The target is a carboxymuconolactone decarboxylase-like domain-containing protein.

Target sequence: MYYPKIYQKFIKRYPDLFESFKALGHQCRNAGPIPEKYQNLIKLGIAIGGDSRGAVMSGTRKALQSGASPEEIFHTVLLSLTTTGFPNMMGAMALVDEVIRSTSIDGREKDR

Starting minibinder sequence: SVDAEYARYYLRRLRDRPSDPEARDIARRIREALESGDEEELERVVDEAEEFLLDDLIHDIID

Predicted starting complex, target first:
Amino acid sequence: MYYPKIYQKFIKRYPDLFESFKALGHQCRNAGPIPEKYQNLIKLGIAIGGDSRGAVMSGTRKALQSGASPEEIFHTVLLSLTTTGFPNMMGAMALVDEVIRSTSIDGREKDR
Amino acid sequence: SVDAEYARYYLRRLRDRPSDPEARDIARRIREALESGDEEELERVVDEAEEFLLDDLIHDIID
Repeated sequence: MYYPKIYQKFIKRYPDLFESFKALGHQCRNAGPIPEKYQNLIKLGIAIGGDSRGAVMSGTRKALQSGASPEEIFHTVLLSLTTTGFPNMMGAMALVDEVIRSTSIDGREKDR
Repeated sequence: SVDAEYARYYLRRLRDRPSDPEARDIARRIREALESGDEEELERVVDEAEEFLLDDLIHDIID
């Protein structure tokens, strides 16, 4: 795993803060009964509302890796329509579709 | 070299965006820098790839 240089500077400068943040994230994921697939679909929905390209793409990959179908992921995007608006939803759809198409082409070879 | 290892990793990550012209351009420039052995150009294009991918890379780490 290779980490961005700015990330490495951050963890070197603030190691206790970073470790506390990671521990909090782990506790959030494990605090309740929602299975990992649905955790990832929920976090994808949050990413779509946050308007981050990287969060949407990462969230899509994690949803696929935890067993979400393309249909479940598209439905997650559609749920954002009435809360974030059509242009935002369409932007998220484009990102999600690109990741799904990319993964299906290489998906069988990426199971290493 | 460390920059070459980063370059190969970022080439794999850029494939996650195959329809993005900027991703394709950065990938092409990484491959050219690796082939030429130009360490200064390699460092520059690796930094550019990192900046392009930063949001995705950070979310993979923390999410």

All structures and binding outcomes here were predicted by computation rather than measured.

## Step 1: D63N

Here's what D63N did to this binder: it left predicted affinity about the same, so the starting design remained the parent, the best design so far. The binder's last residue kept its backbone hydrogen bond to target R29, which needs no side-chain charge. Asparagine added contact with target K62, while binder H59 lost its backbone bond to that lysine, perhaps an even trade.

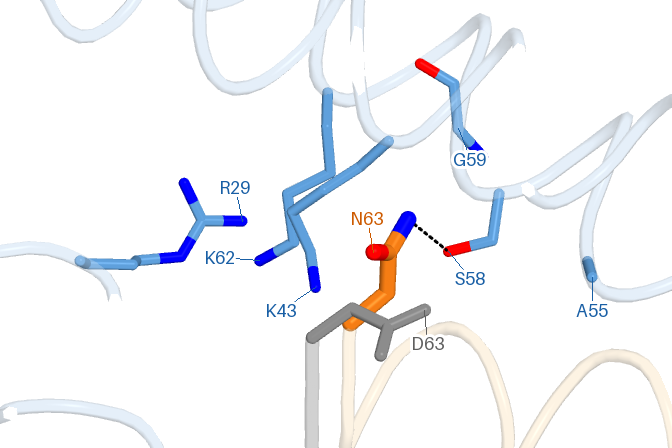
D63N near target R29, K43 and K62, with the old side chain gray, the new one orange and target residues blue. Here and below, any dashes link polar atoms that lie close in one sampled model; a bond that most other predictions lack is treated as absent in the text.

## Step 2: D3A+R12E+I61P

D3A+R12E+I61P was worth a look, because it impaired predicted binding, and it was dropped. Binder positions 3 and 12 had no lasting target contact before or after. In helix 3, P61 lay against target Y3 and Y7 as isoleucine had, but binder L54 lost target P4 and binder S19 lost its bond to target E98. Proline may have strained the helix, though its effect was not isolated.

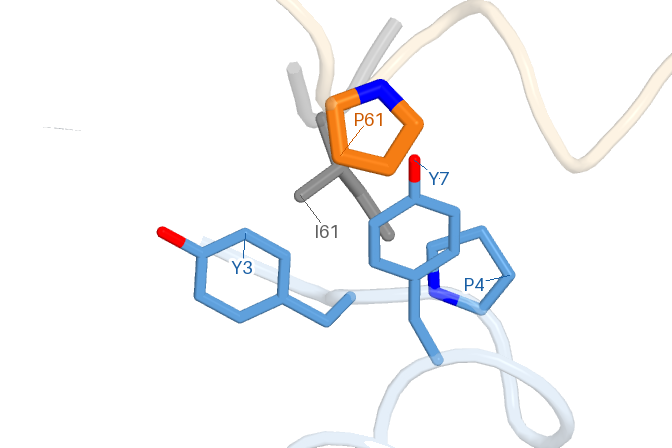
I61P beside target Y3, P4 and Y7.

## Step 3: E5G

Following E5G, the modeled complex was more stable, and this variant became the parent. The glutamate in binder helix 1 had leaned on target Y2 and hydrogen-bonded to it, whereas glycine only grazed it. Lost contacts do not explain a gain; possibly a side chain here crowded the target's N-terminus.

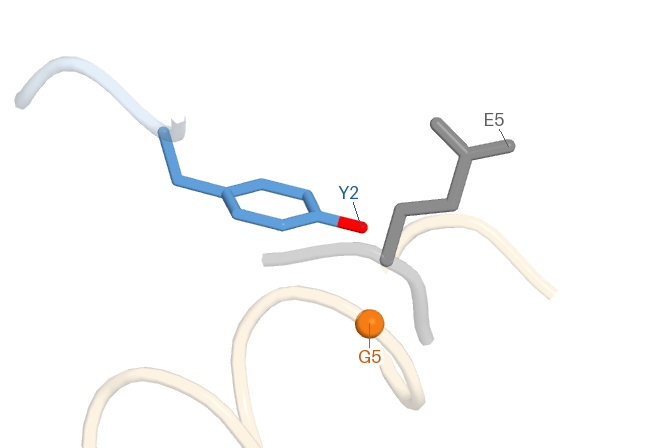
E5G next to target Y2.

## Step 4: R12K

R12K likely made the binder neither tighter nor looser than the parent, according to the prediction, and was not kept. Both side chains are long and positive, and neither settled against the target from this helix 1 position.

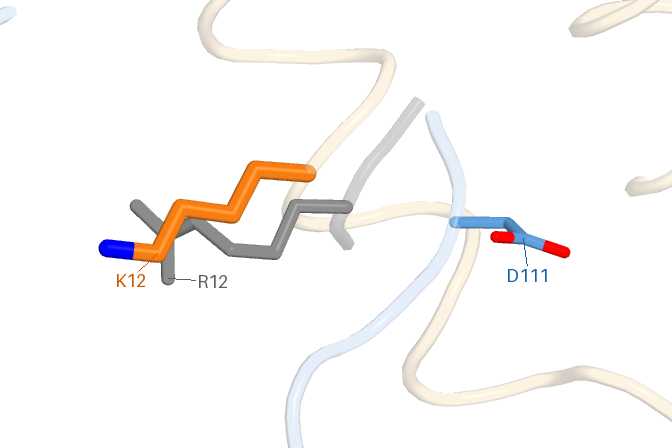
R12K with target D111.

## Step 5: R17Y

The R17Y variant's predicted grip on the target was tighter than before, making it the new parent. Arginine in this binder loop had placed a positive charge beside target R53. Tyrosine rested against target R53 and M57, while binder D20 gained a salt bridge to R53 and binder S19 a hydrogen bond to target E98. Replacing repulsion with aromatic packing probably helped.

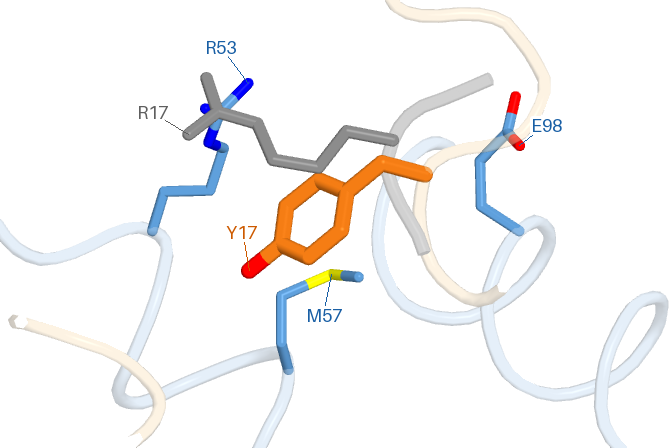
R17Y among target R53, M57 and E98.

## Step 6: G5V

Here's what G5V did: it lowered predicted affinity, so glycine stayed. Valine restored close contact between binder helix 1 and target Y2. Since both glutamate and valine touched that ring and fared worse than glycine, the trouble was more plausibly bulk than charge.

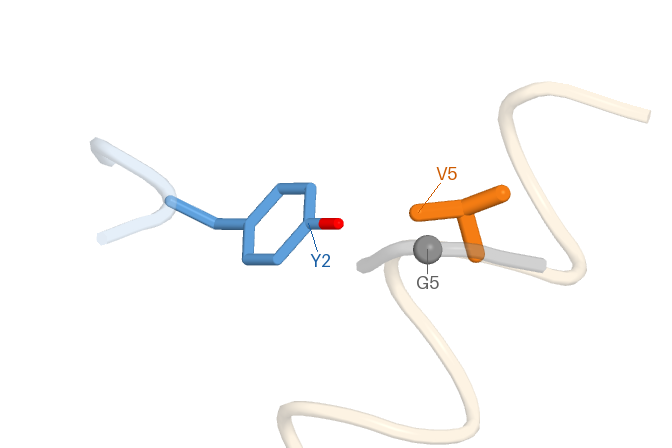
G5V beside target Y2.

## Step 7: Y6E+D16N+D47N

Y6E+D16N+D47N deserved a look, because it weakened computed binding; the parent stood. In binder helix 1, E6 still touched target Y2 but lacked tyrosine's hydrogen bonds to target Q8 and the Y3 backbone. Binder N16 gave up a salt bridge to target R61 and a hydrogen bond to target S102. In helix 3, N47 reduced a salt bridge with target K5 to a hydrogen bond, although binder E50 picked up that bridge. Neutralizing acids that faced positive residues may have hurt, but the mutations cannot be separated.

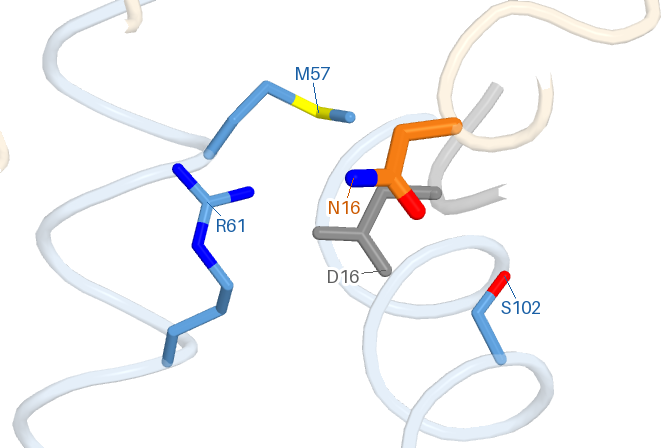
D16N with target M57, R61 and S102.

## Step 8: D16N+D55N+I58Y

Following D16N+D55N+I58Y, the complex was predicted to be far less stable, and the variant was discarded. It could not be placed reliably on the target, so only the old contacts offer clues. Binder D16 had paired with target R61. In helix 3, D55 had hydrogen-bonded to target S52 and the G54 backbone, and I58 had pressed against target Y7. Removing two charges while enlarging a packed side chain may have disturbed several anchors at once.

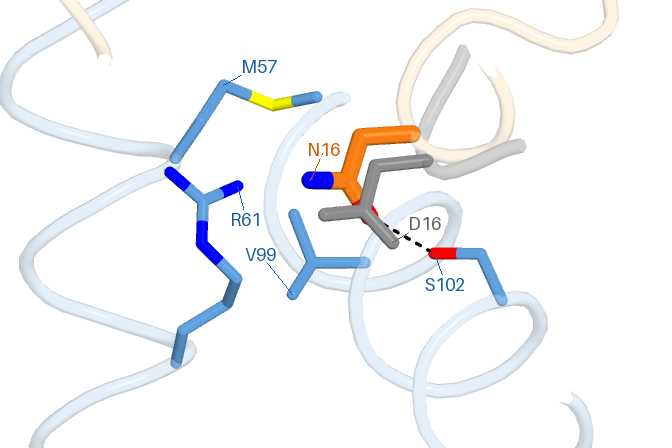
D16N near target M57, R61, V99 and S102.

## Step 9: E50S

E50S was predicted to make a looser binder than the parent and was set aside. Serine in binder helix 3 still touched target P4 but lost glutamate's hydrogen bond to the target K5 backbone, presumably for lack of reach. Binder Y6 also exchanged its bonds to target Y3 and Q8 for contacts with target M1, so part of the cost may have arisen there.

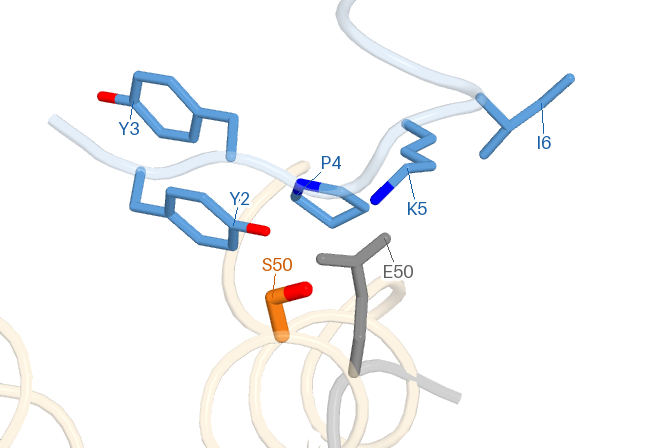
E50S alongside target Y2 through I6.

## Step 10: Y6D+E50S+I62T

The Y6D+E50S+I62T variant's modeled grip was tighter than before, and all three mutations were carried forward. Binder D6 hydrogen-bonded to the target Y2 backbone, replacing tyrosine's bonds to target Y3 and Q8. Binder S50 touched target Y2 as well as P4, and T62, at the end of helix 3, reached target F18 in addition to F21.

E50S had been unfavorable alone, so its companions either outweighed it or changed its setting. Smaller residues at binder positions 6 and 50 may together have accommodated target Y2, which now also met binder V2.

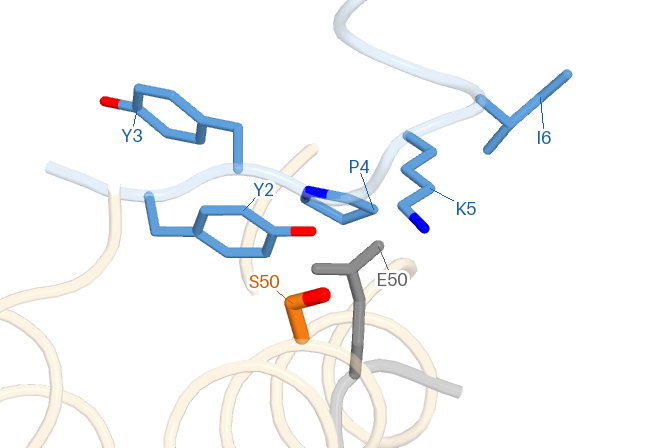
E50S with target Y2, P4 and K5.

## Step 11: Y10N+E51Y+H59W+D63N

Here's what Y10N+E51Y+H59W+D63N did to the binder: it raised predicted affinity, giving a new parent. In helix 1, N10 preserved tyrosine's contacts with target M1 and Y2, including the bond to the Y2 backbone. In helix 3, where E51 had made no lasting contact, Y51 lay against target P4 and I6 and hydrogen-bonded to the backbone of target K5 and I6.

Binder W59 traded histidine's bonds to target S52 and K62 for packing against target A47, A55 and S58, small residues that can leave room for a broad ring. Binder N63 added hydrogen bonds to target K43 and K62. The new aromatics are plausible contributors, since D63N alone had been neutral earlier, but neither was tested separately.

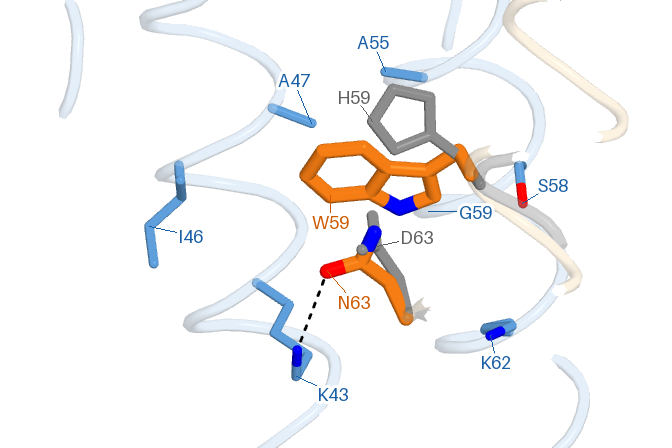
H59W+D63N among target K43, A47, A55, S58 and K62.

## Step 12: L54M

L54M was worth a look, because it hardly moved predicted binding; leucine was retained. In binder helix 3, methionine reached target I6 as well as P4, which leucine already touched. An extra contact need not bring a gain, perhaps because a flexible side chain costs more to hold still.

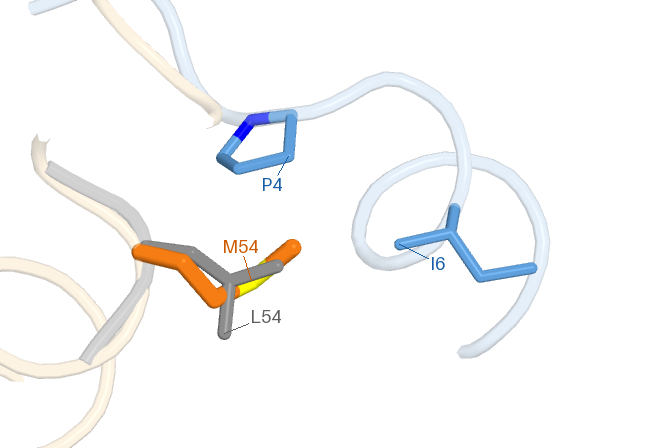
L54M beside target P4 and I6.

## Step 13: E22R

Following E22R, the modeled complex was about equally stable, and the parent was unchanged. Neither residue engaged the target from binder helix 2, which probably explains why reversing the charge mattered little. A new salt bridge between binder R15 and target D106 brought no evident benefit.

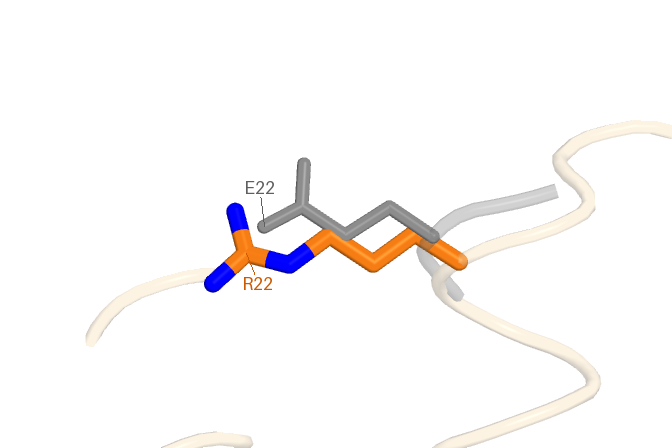
E22R, with no target residue near enough to draw.

## Step 14: D6L+R12G+D56F

D6L+R12G+D56F made the binder far looser than the parent in the prediction and was rejected. No trustworthy bound arrangement emerged, so the new contacts are unknown. Binder D6 had hydrogen-bonded to the target M1 backbone, and D56 in helix 3 had formed a salt bridge with target R61. Hydrophobic side chains can do neither, and glycine at position 12 may also have destabilized helix 1.

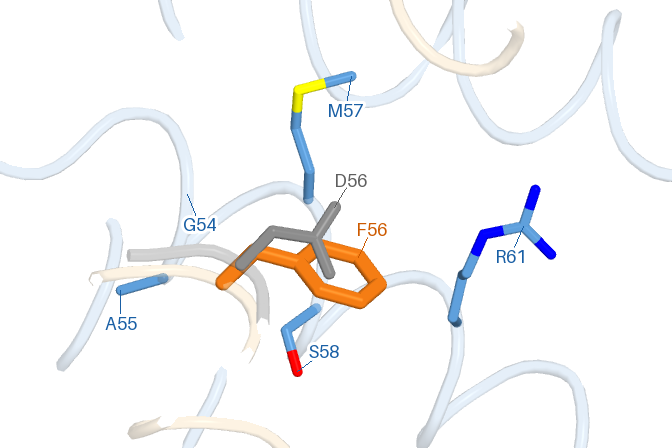
D56F near target G54, M57 and R61.

## Step 15: N10L+W59T+I61L

The N10L+W59T+I61L variant's computed grip was far looser than before, and it was not kept. Binder L10 lost target M1 and the bond to the target Y2 backbone, the smaller T59 no longer reached target A47, and L61 kept target Y3 and Y7 but lost F18. Binder D6 also let go of target M1. Losses in helices 1 and 3 probably added up.

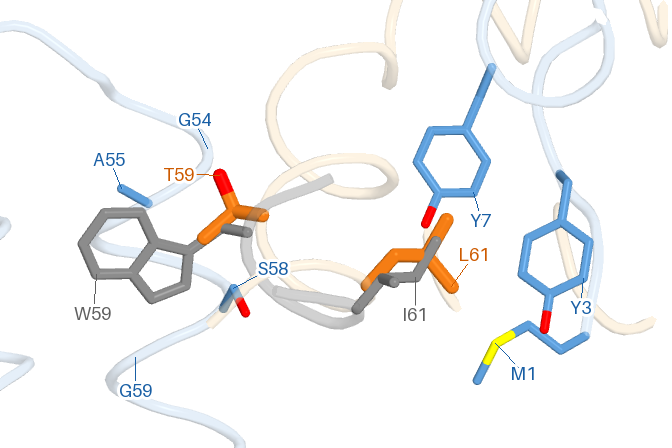
W59T+I61L with target Y3, Y7, A55 and S58.

## Step 16: Y9A

Here's what Y9A did: it raised predicted affinity, and the variant became the parent. Alanine in binder helix 1 touched target M1 just as tyrosine had, so the contacts do not explain the gain. Its strong helix preference or smaller size may have helped.

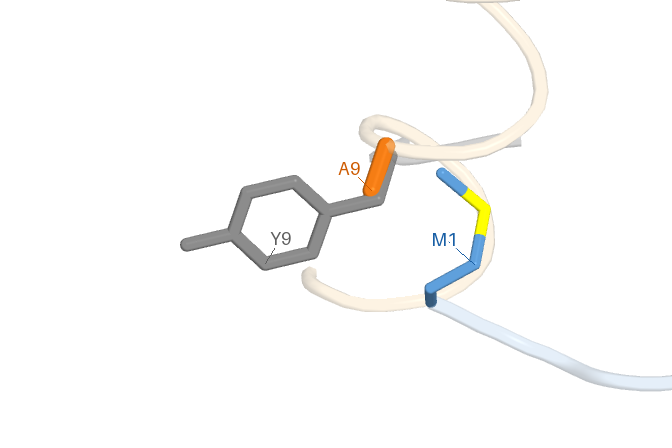
Y9A next to target M1.

## Step 17: R15T

R15T merited a look, because it left modeled binding about where it was; arginine stayed. Threonine, late in binder helix 1, kept the contact with target K110 but lost a backbone hydrogen bond to target S102, suggesting that this bond contributed little.

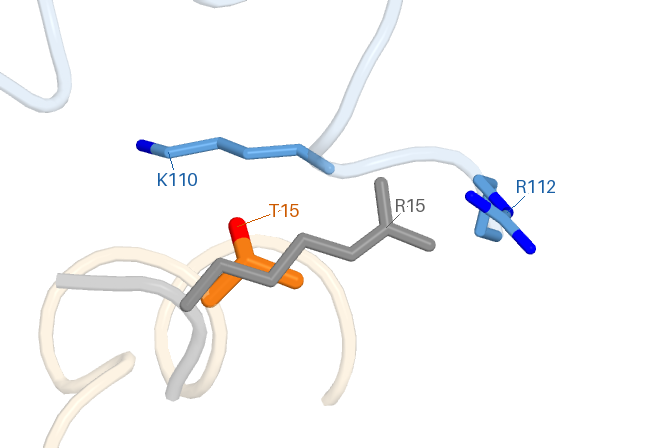
R15T near target K110 and R112.

## Step 18: N10I

Following N10I, the predicted complex was less stable, so asparagine remained. Isoleucine in binder helix 1 still touched target M1 but lost both the packing and the backbone bond with target Y2, and binder Y51 lost its bond to target K5. Tyrosine and asparagine had both bonded to the Y2 backbone, whereas leucine and isoleucine did not, which suggests that position 10 benefits from a polar group.

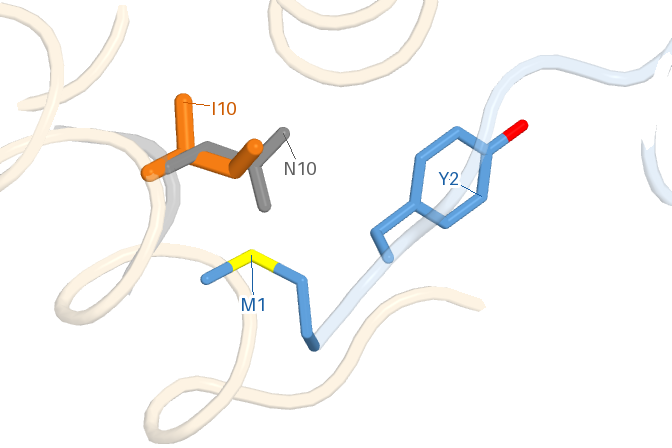
N10I beside target M1 and Y2.

## The resulting design

The best design came from step 16 and was predicted to bind far better than the start, with a confidently modeled interface. It carried E5G+Y6D+Y9A+Y10N+R17Y+E50S+E51Y+H59W+I62T+D63N.

Final sequence: SVDAGDARANLRRLRDYPSDPEARDIARRIREALESGDEEELERVVDEASYFLLDDLIWDITN

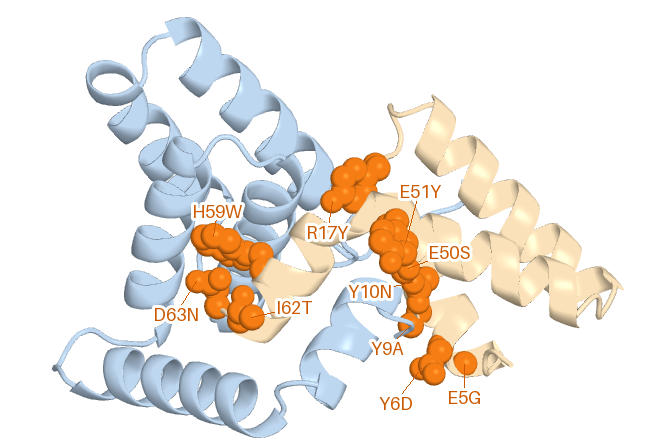
The final complex, with the target pale blue, the binder pale orange and side chains that differ from the start as orange spheres.

## What this target wants

Around the target's N-terminus, the predictions favored small residues at binder positions 5 and 9, and side chains able to hydrogen-bond to the target backbone at 6 and 10. Near target R53 and M57, they preferred tyrosine to arginine at binder position 17.

Along helix 3, the favored design set Y51 and L54 against target P4, I58 and I61 against target Y7, W59 against target A47 and A55, and T62 against target F18 and F21. It kept aspartates at 16 and 56 facing target R61, and at 55 facing target S52 and G54. Most of these preferences rest on grouped mutations, and S50 was favored only alongside D6 and T62.

The predictions argued against bulk at binder position 5, a purely hydrophobic residue at 10 and positive charge beside target R53. Less directly, they disfavored removing the interface aspartates, shrinking W59 or placing proline in helix 3.